# Reshaping a nanobody against glutaredoxin 1

Target, glutaredoxin 1 from Pseudomonadota: MITVYTKDFCPFCVQAKKQLDTMGFEYKEINIEADAKTRNWLIEQGHRTMPQIYHNGKLLVEGGAQGLAKLTEDEIRTLTGEFDFDISMKL

Starting nanobody, numbered sequentially along the chain: QVQLQESGGGLVQPGGSLRLSCAASGSILGNFNLGWYRQDPGKGRELVALINDGGYTIYAGSVKGRFTISRDNAKNTVYLEMSSLKPEDTAVYYCNAESDDFIEPEEEFWGQGTQVTVSS

Folding the sequences together gives this model.
Amino acid sequence: MITVYTKDFCPFCVQAKKQLDTMGFEYKEINIEADAKTRNWLIEQGHRTMPQIYHNGKLLVEGGAQGLAKLTEDEIRTLTGEFDFDISMKL
Amino acid sequence: QVQLQESGGGLVQPGGSLRLSCAASGSILGNFNLGWYRQDPGKGRELVALINDGGYTIYAGSVKGRFTISRDNAKNTVYLEMSSLKPEDTAVYYCNAESDDFIEPEEEFWGQGTQVTVSS
């Protein structure tokens, strides 16, 4: 599950979500202004900007929206769904 | 205290070009997103273009391919190059600077606006 961490009034957050929508990826959104615990956790991970894009508790890409924009649909598929299966099939 | 000063607005015919400039006074070094918004009378402000500290840009769909945002960090200035202007581009254009850091208190600055009128 892709998680997009956002804040209020965040045009780059909107852009990242639009990219995922256009490419057909499902994701959940967590707005940090409504979730102080998550906000503090993101600070502990060294983040200072929004959005941040995670998959199953691990950072999907560095650089937020800009980093996500550099990824193709196939690259995102590889990072999010195919690692567990692709590794086993190479044997 | 940061102050934003727009320039370059005016009256132009359809198909024409304008370049807007926005100079920041005071120190606006570091992680600021710079952008242009526009507003028709009786409507809310809409994003036109935004550029982050690293040079990554986003555009409203209605201006993509016709407008180019750029920034010159050495001059603390953001530009909007507008071409192929249409009557629907008529609006007051506002420069915006917003801190790109969710940890510190948010800082946001707006210019006073510059009128762009596209009229045959």

The site has two patches. Target P11, F12, Q15, A65, Q66 and A69 form a helical surface facing CDR2, with CDR1 also reaching F12. CDR3 lies against target I32, R39, I43 and the H47–M50 loop, and extends toward K7. Nothing here has been made or assayed; structures and binding effects alike are predictions.

Each step modifies the incumbent, the best design so far. Substitutions always refer to the binder.

## 1. Y56F and I103V

The model suggests that Y56F with I103V raises affinity. In CDR2, F56 keeps the tyrosine's contacts with target F12, A65, Q66 and A69, so the hydroxyl looks dispensable. In CDR3, V103 still meets target I43 and R48 but loses a backbone hydrogen bond to R39. The contacts don't explain the gain; both substitutions carry forward.

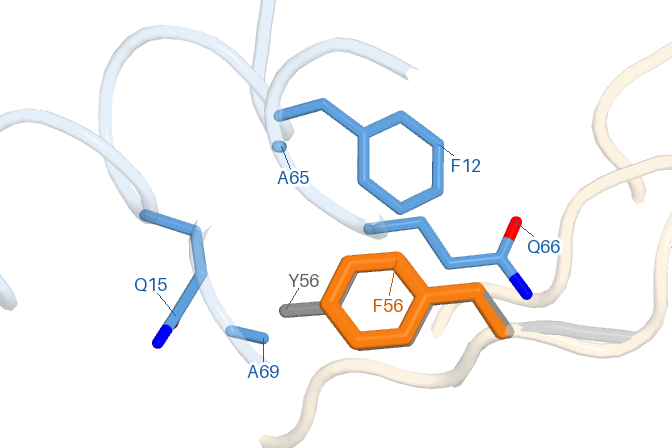
Y56F beside target F12, A65, Q66 and A69, with the old side chain gray, the new one orange and target residues blue. The close-ups each come from a single predicted structure, whose polar contacts are dashed; the discussion ignores those that don't recur across predictions.

## 2. D100A and E104L

After D100A and E104L in CDR3, the binder is predicted to bind tighter. Position 100 eases off target T49, position 104 gives up its salt bridge to R48, and binder E106 loses its own to K7. Perhaps these bridges hardly repay the cost of desolvating an acidic loop. This becomes the incumbent.

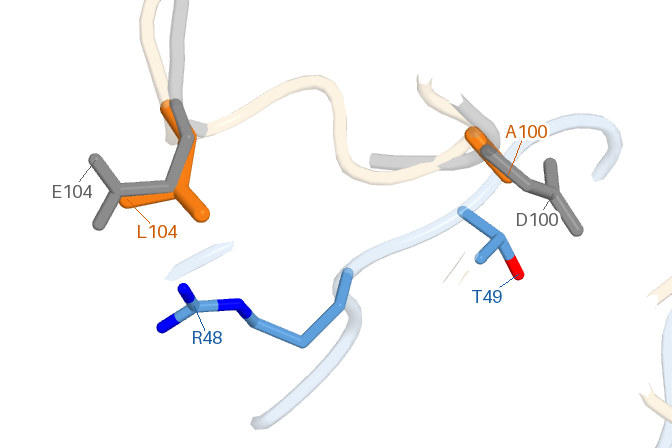
D100A and E104L with target R48 and T49.

## 3. D101V and F102L

D101V with F102L is a large predicted regression. V101 cannot keep the aspartate's salt bridge to target R48. Binder F102 touches target I32, R39, I43 and all of H47–M50; leucine preserves its backbone hydrogen bonds to R39 and R48 but misses I32 and T49. Either loss could matter.

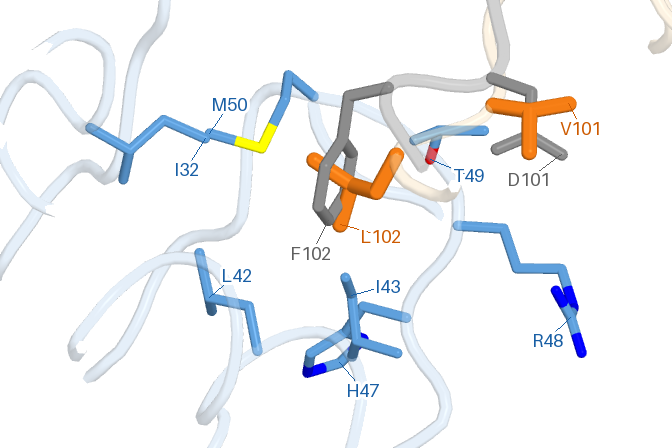
D101V and F102L among target I32, I43, R48, T49 and M50.

## 4. T57A and E106R

Modelled affinity rises with T57A and E106R. Position 57 in CDR2 has no lasting target contact either way. Binder E106 sits near the like charge of target E33, whereas R106 rests against F9, plausibly trading repulsion for a favorable aromatic contact. Binder V103 also regains the backbone bond to R39. Both are kept.

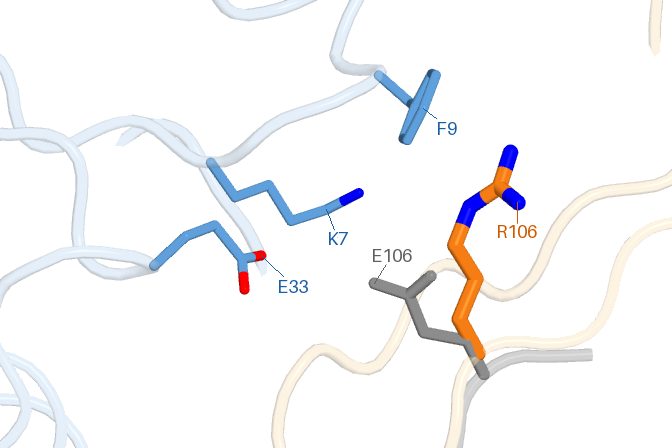
E106R near target K7, F9 and E33.

## 5. F102L and V103W

With F102L and V103W, the binder is expected to bind far more loosely. Leucine again misses target I32, this time also H47. Tryptophan finds no partners beyond valine's I43 and R48, and the backbone bond from 103 to R39 goes. Binder E98, now paired with target K7 in the incumbent, loses that salt bridge. Extra bulk next door apparently cannot replace the ring at 102.

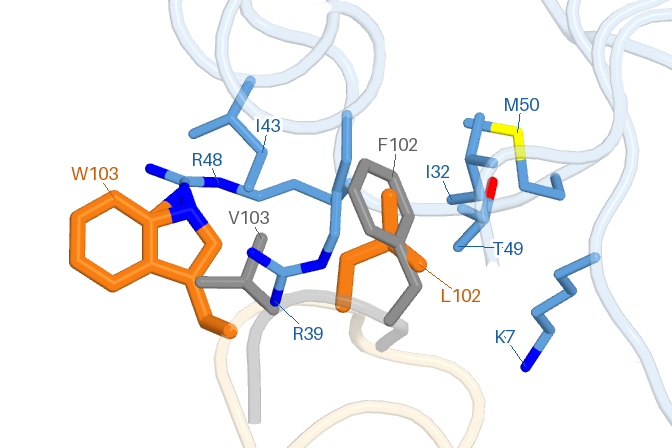
F102L and V103W with target I32, R39, I43, R48 and M50.

## 6. N52F and E98Q

N52F with E98Q falls far behind the incumbent in predicted binding. In the incumbent, N52 in CDR2 lies against target F12 and E98 pairs with K7. The variant cannot be placed reliably, so crowding at F12 and loss of the charge are only guesses.

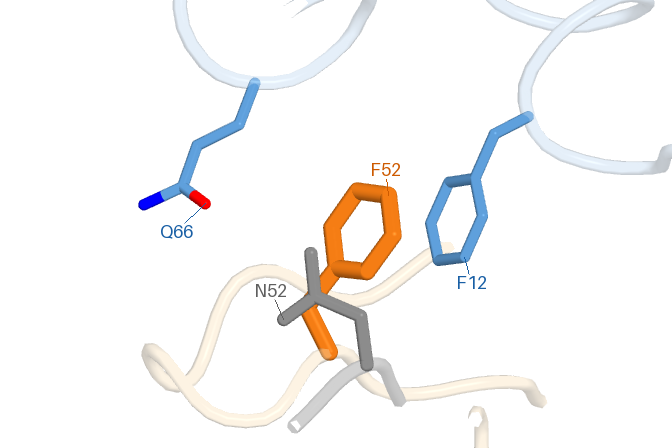
N52F near target F12 and Q66.

## 7. N33H and V103I

The model suggests that N33H with V103I lowers affinity. H33 in CDR1 still meets target F12, and I103 repeats valine's contacts. Binder N52 gains a hydrogen bond to Q66 while E98 loses its bridge to K7. No clear cause emerges, although the result agrees with step 1 in favoring designs with valine over isoleucine.

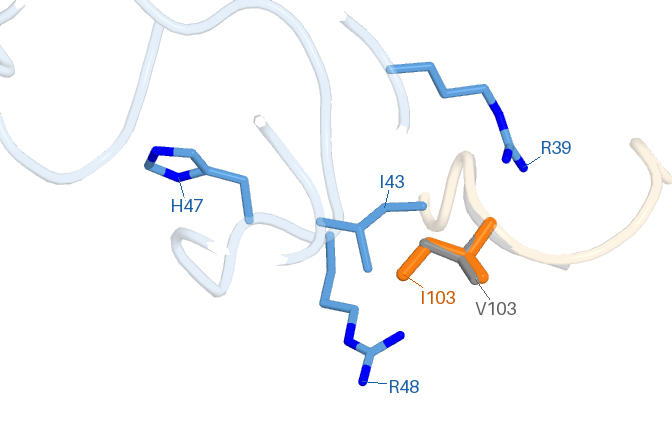
V103I beside target R39, I43 and R48.

## 8. D101F and F102P

After D101F and F102P, predicted binding is much weaker. F101 takes over much of the old ring's site, while P102 shifts toward target K7 and loses the backbone bonds to R39 and R48. Binder A100 gains a backbone bond to M50, but V103 lets go entirely. Moving the aromatic one position along seems to put the loop out of register.

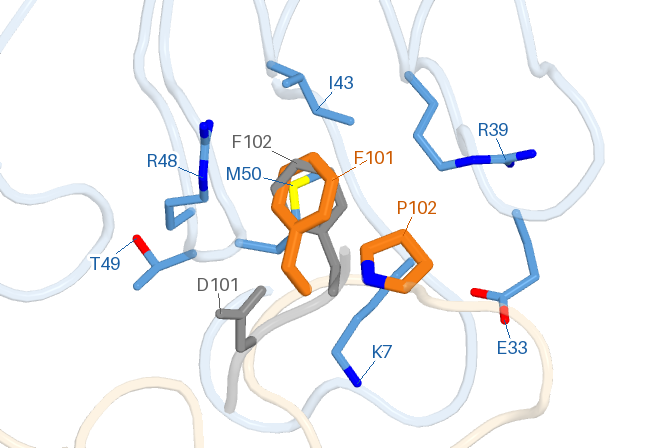
D101F and F102P amid target K7, R39, I43, R48 and M50.

## 9. N52K and F102R

N52K with F102R brings a large predicted setback. No dependable arrangement of the complex emerges. Lysine replaces a compact neighbor of target F12, and arginine brings positive charge to a greasy site flanked by R39 and R48; either could be disruptive.

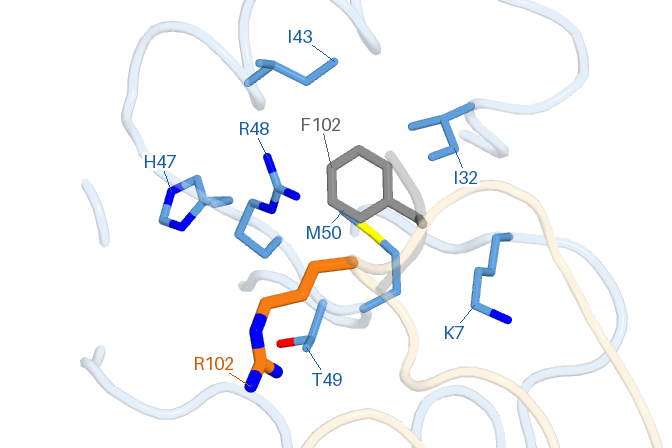
F102R laid onto the incumbent's pose, with target I32, I43, R48 and M50.

## 10. I58Y and E98D

Computed affinity drops with I58Y and E98D. Binder I58 in CDR2 covers target P11, F12 and Q15; tyrosine retains only Q15, and binder framework residue L47 loses P11 too. The shorter D98 drops the K7 salt bridge and just grazes F9. Both patches thus lose contacts.

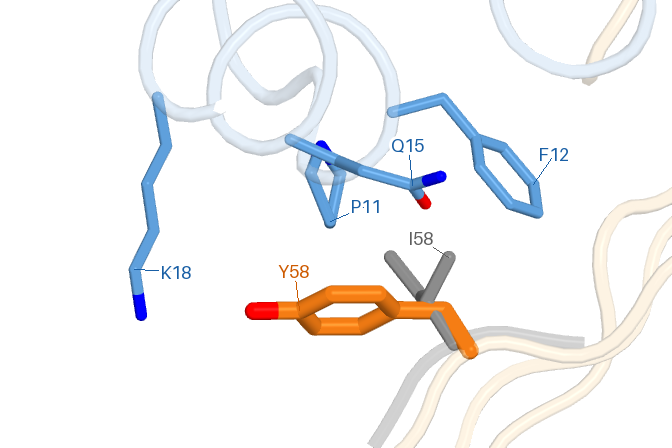
I58Y near target P11, F12 and Q15.

## 11. E98D and E108N

With E98D and E108N, the binder is expected to bind tighter. D98 again forgoes target K7, and position 108 in CDR3 makes no persistent contact before or after. The contacts offer no reason for the gain, but that salt bridge appears expendable, which points toward I58Y as the problem in step 10. This is the new incumbent.

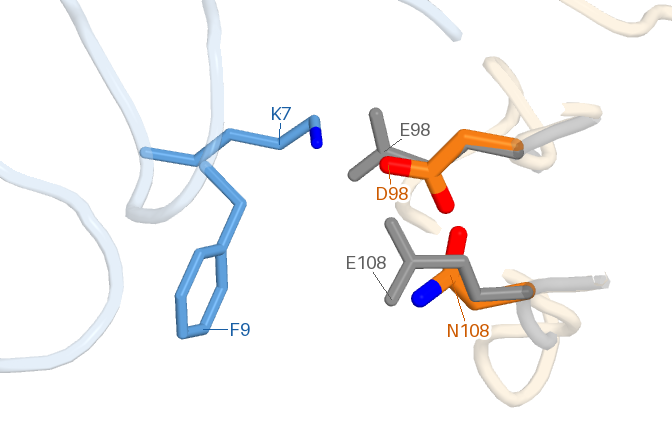
E98D and E108N with target K7 and F9.

## 12. N33F and F56V

N33F with F56V is predicted to trail the incumbent badly. F33 meets target F12, as asparagine does. V56 keeps F12 and Q66 but no longer reaches A65 or A69. Alanines leave a shallow surface that a broad ring probably covers better, though N33F may share the blame.

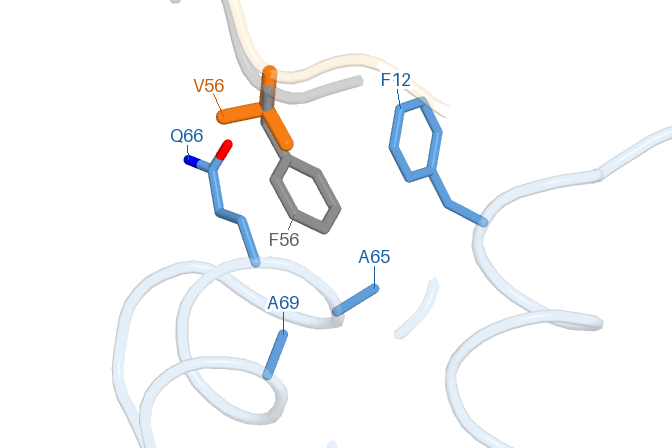
F56V against target F12, A65, Q66 and A69.

## 13. A100Q and R106E

The model suggests that A100Q with R106E lowers affinity sharply. Q100 presses on target T49, which alanine only brushes. E106 exchanges the F9 contact for a salt bridge to K7, and binder N52 bonds to Q66. These polar gains seemingly cannot offset a larger residue at 100, the returning acid, or both.

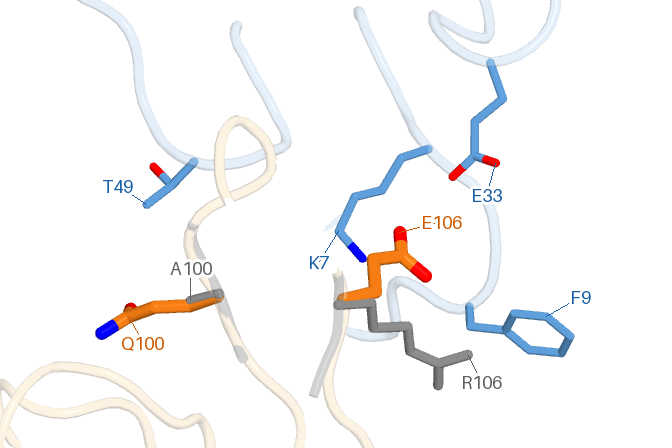
A100Q and R106E with target K7, F9, E33 and T49.

## 14. I51P and D101N

After I51P and D101N, the binder is predicted to bind much more loosely. I51 hardly contacts the target, yet binder N33 and N52 both lose F12, suggesting that proline distorts the base of CDR2. Meanwhile, neutral N101 retains only a glancing contact with target R48.

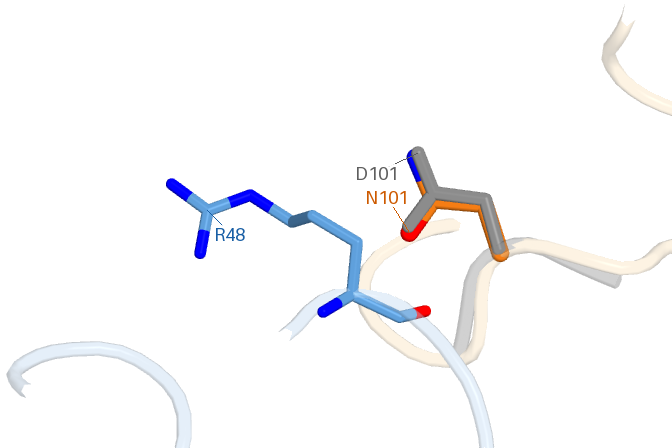
D101N beside target R48.

## 15. I58M and D98F

I58M with D98F gives a steep predicted decline. Methionine keeps isoleucine's target partners. F98 settles against target F9, while binder R106 leaves that ring and pairs with E33; binder F56 also loses A69. The new aromatic may displace a useful contact, though methionine's flexibility could also cost something.

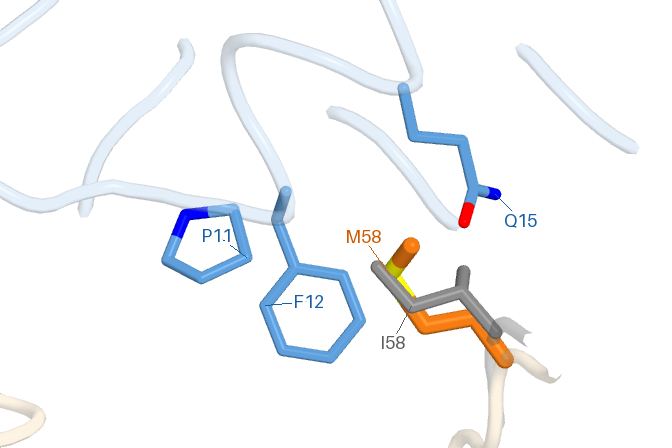
I58M over target P11, F12 and Q15.

## 16. F56I and F102R

Modelled affinity falls far with F56I and F102R. Each patch loses a broadly contacting phenylalanine, and the binder's placement becomes uncertain. Step 9 ends similarly, making the shared F102R a suspect, but it is never tried alone.

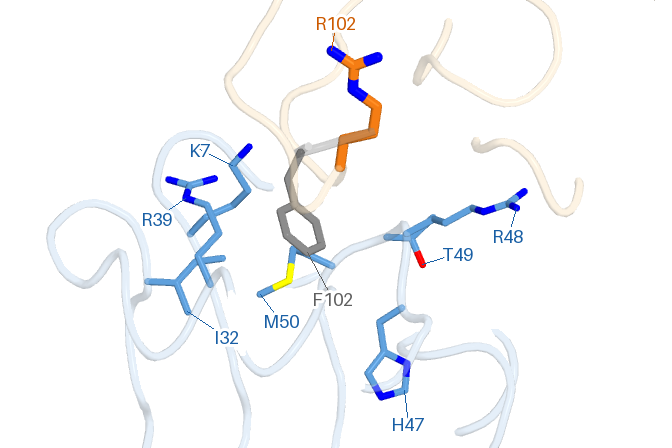
F102R with target I32, R39, R48 and M50.

## 17. A100P and V103A

After A100P and V103A, the binder is expected to bind about as before. Proline skims target K7, R48 and T49 much as alanine does. A103 loses R48 but keeps I43 and makes the backbone bond to R39, while binder F102 adds L42. These changes may roughly cancel, and the incumbent stays.

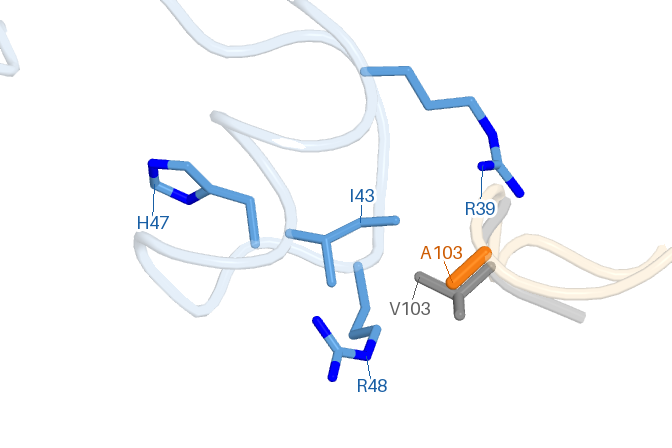
V103A near target R39, I43 and R48.

## What the target wants

The best design comes from step 11 and carries Y56F, T57A, E98D, D100A, I103V, E104L, E106R and E108N. Its interface is confidently modelled, and its predicted binding is far better than the start's.

Final sequence: QVQLQESGGGLVQPGGSLRLSCAASGSILGNFNLGWYRQDPGKGRELVALINDGGFAIYAGSVKGRFTISRDNAKNTVYLEMSSLKPEDTAVYYCNADSADFVLPRENFWGQGTQVTVSS

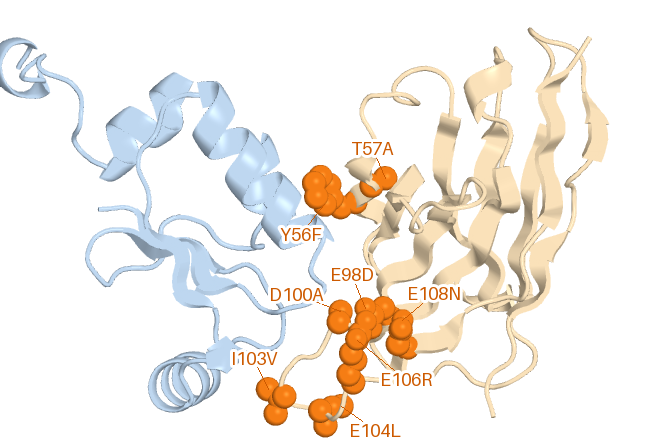
The final complex, with the target pale blue, the binder pale orange and substituted side chains as orange spheres.

Because substitutions come in pairs, individual preferences remain inferences. The predictions favor a phenylalanine on each patch: binder F102 among target I32, R39, I43 and H47–M50, secured by backbone hydrogen bonds, and binder F56 across target F12, A65, Q66 and A69. Around target P11 and F12, they favor keeping the binder's aliphatic L47, L50 and I58 and its compact N33 and N52.

In CDR3, they favor small residues at 100 and 103, aspartate at 101 beside target R48, and arginine at 106 against target F9. The other acids look negotiable, since designs improve while shedding salt bridges to K7 and R48. The predictions argue against replacing either phenylalanine with an aliphatic or charged residue, shifting the CDR3 ring, adding bulk at 33, 52, 58 or 98, and putting proline at 51 or 102.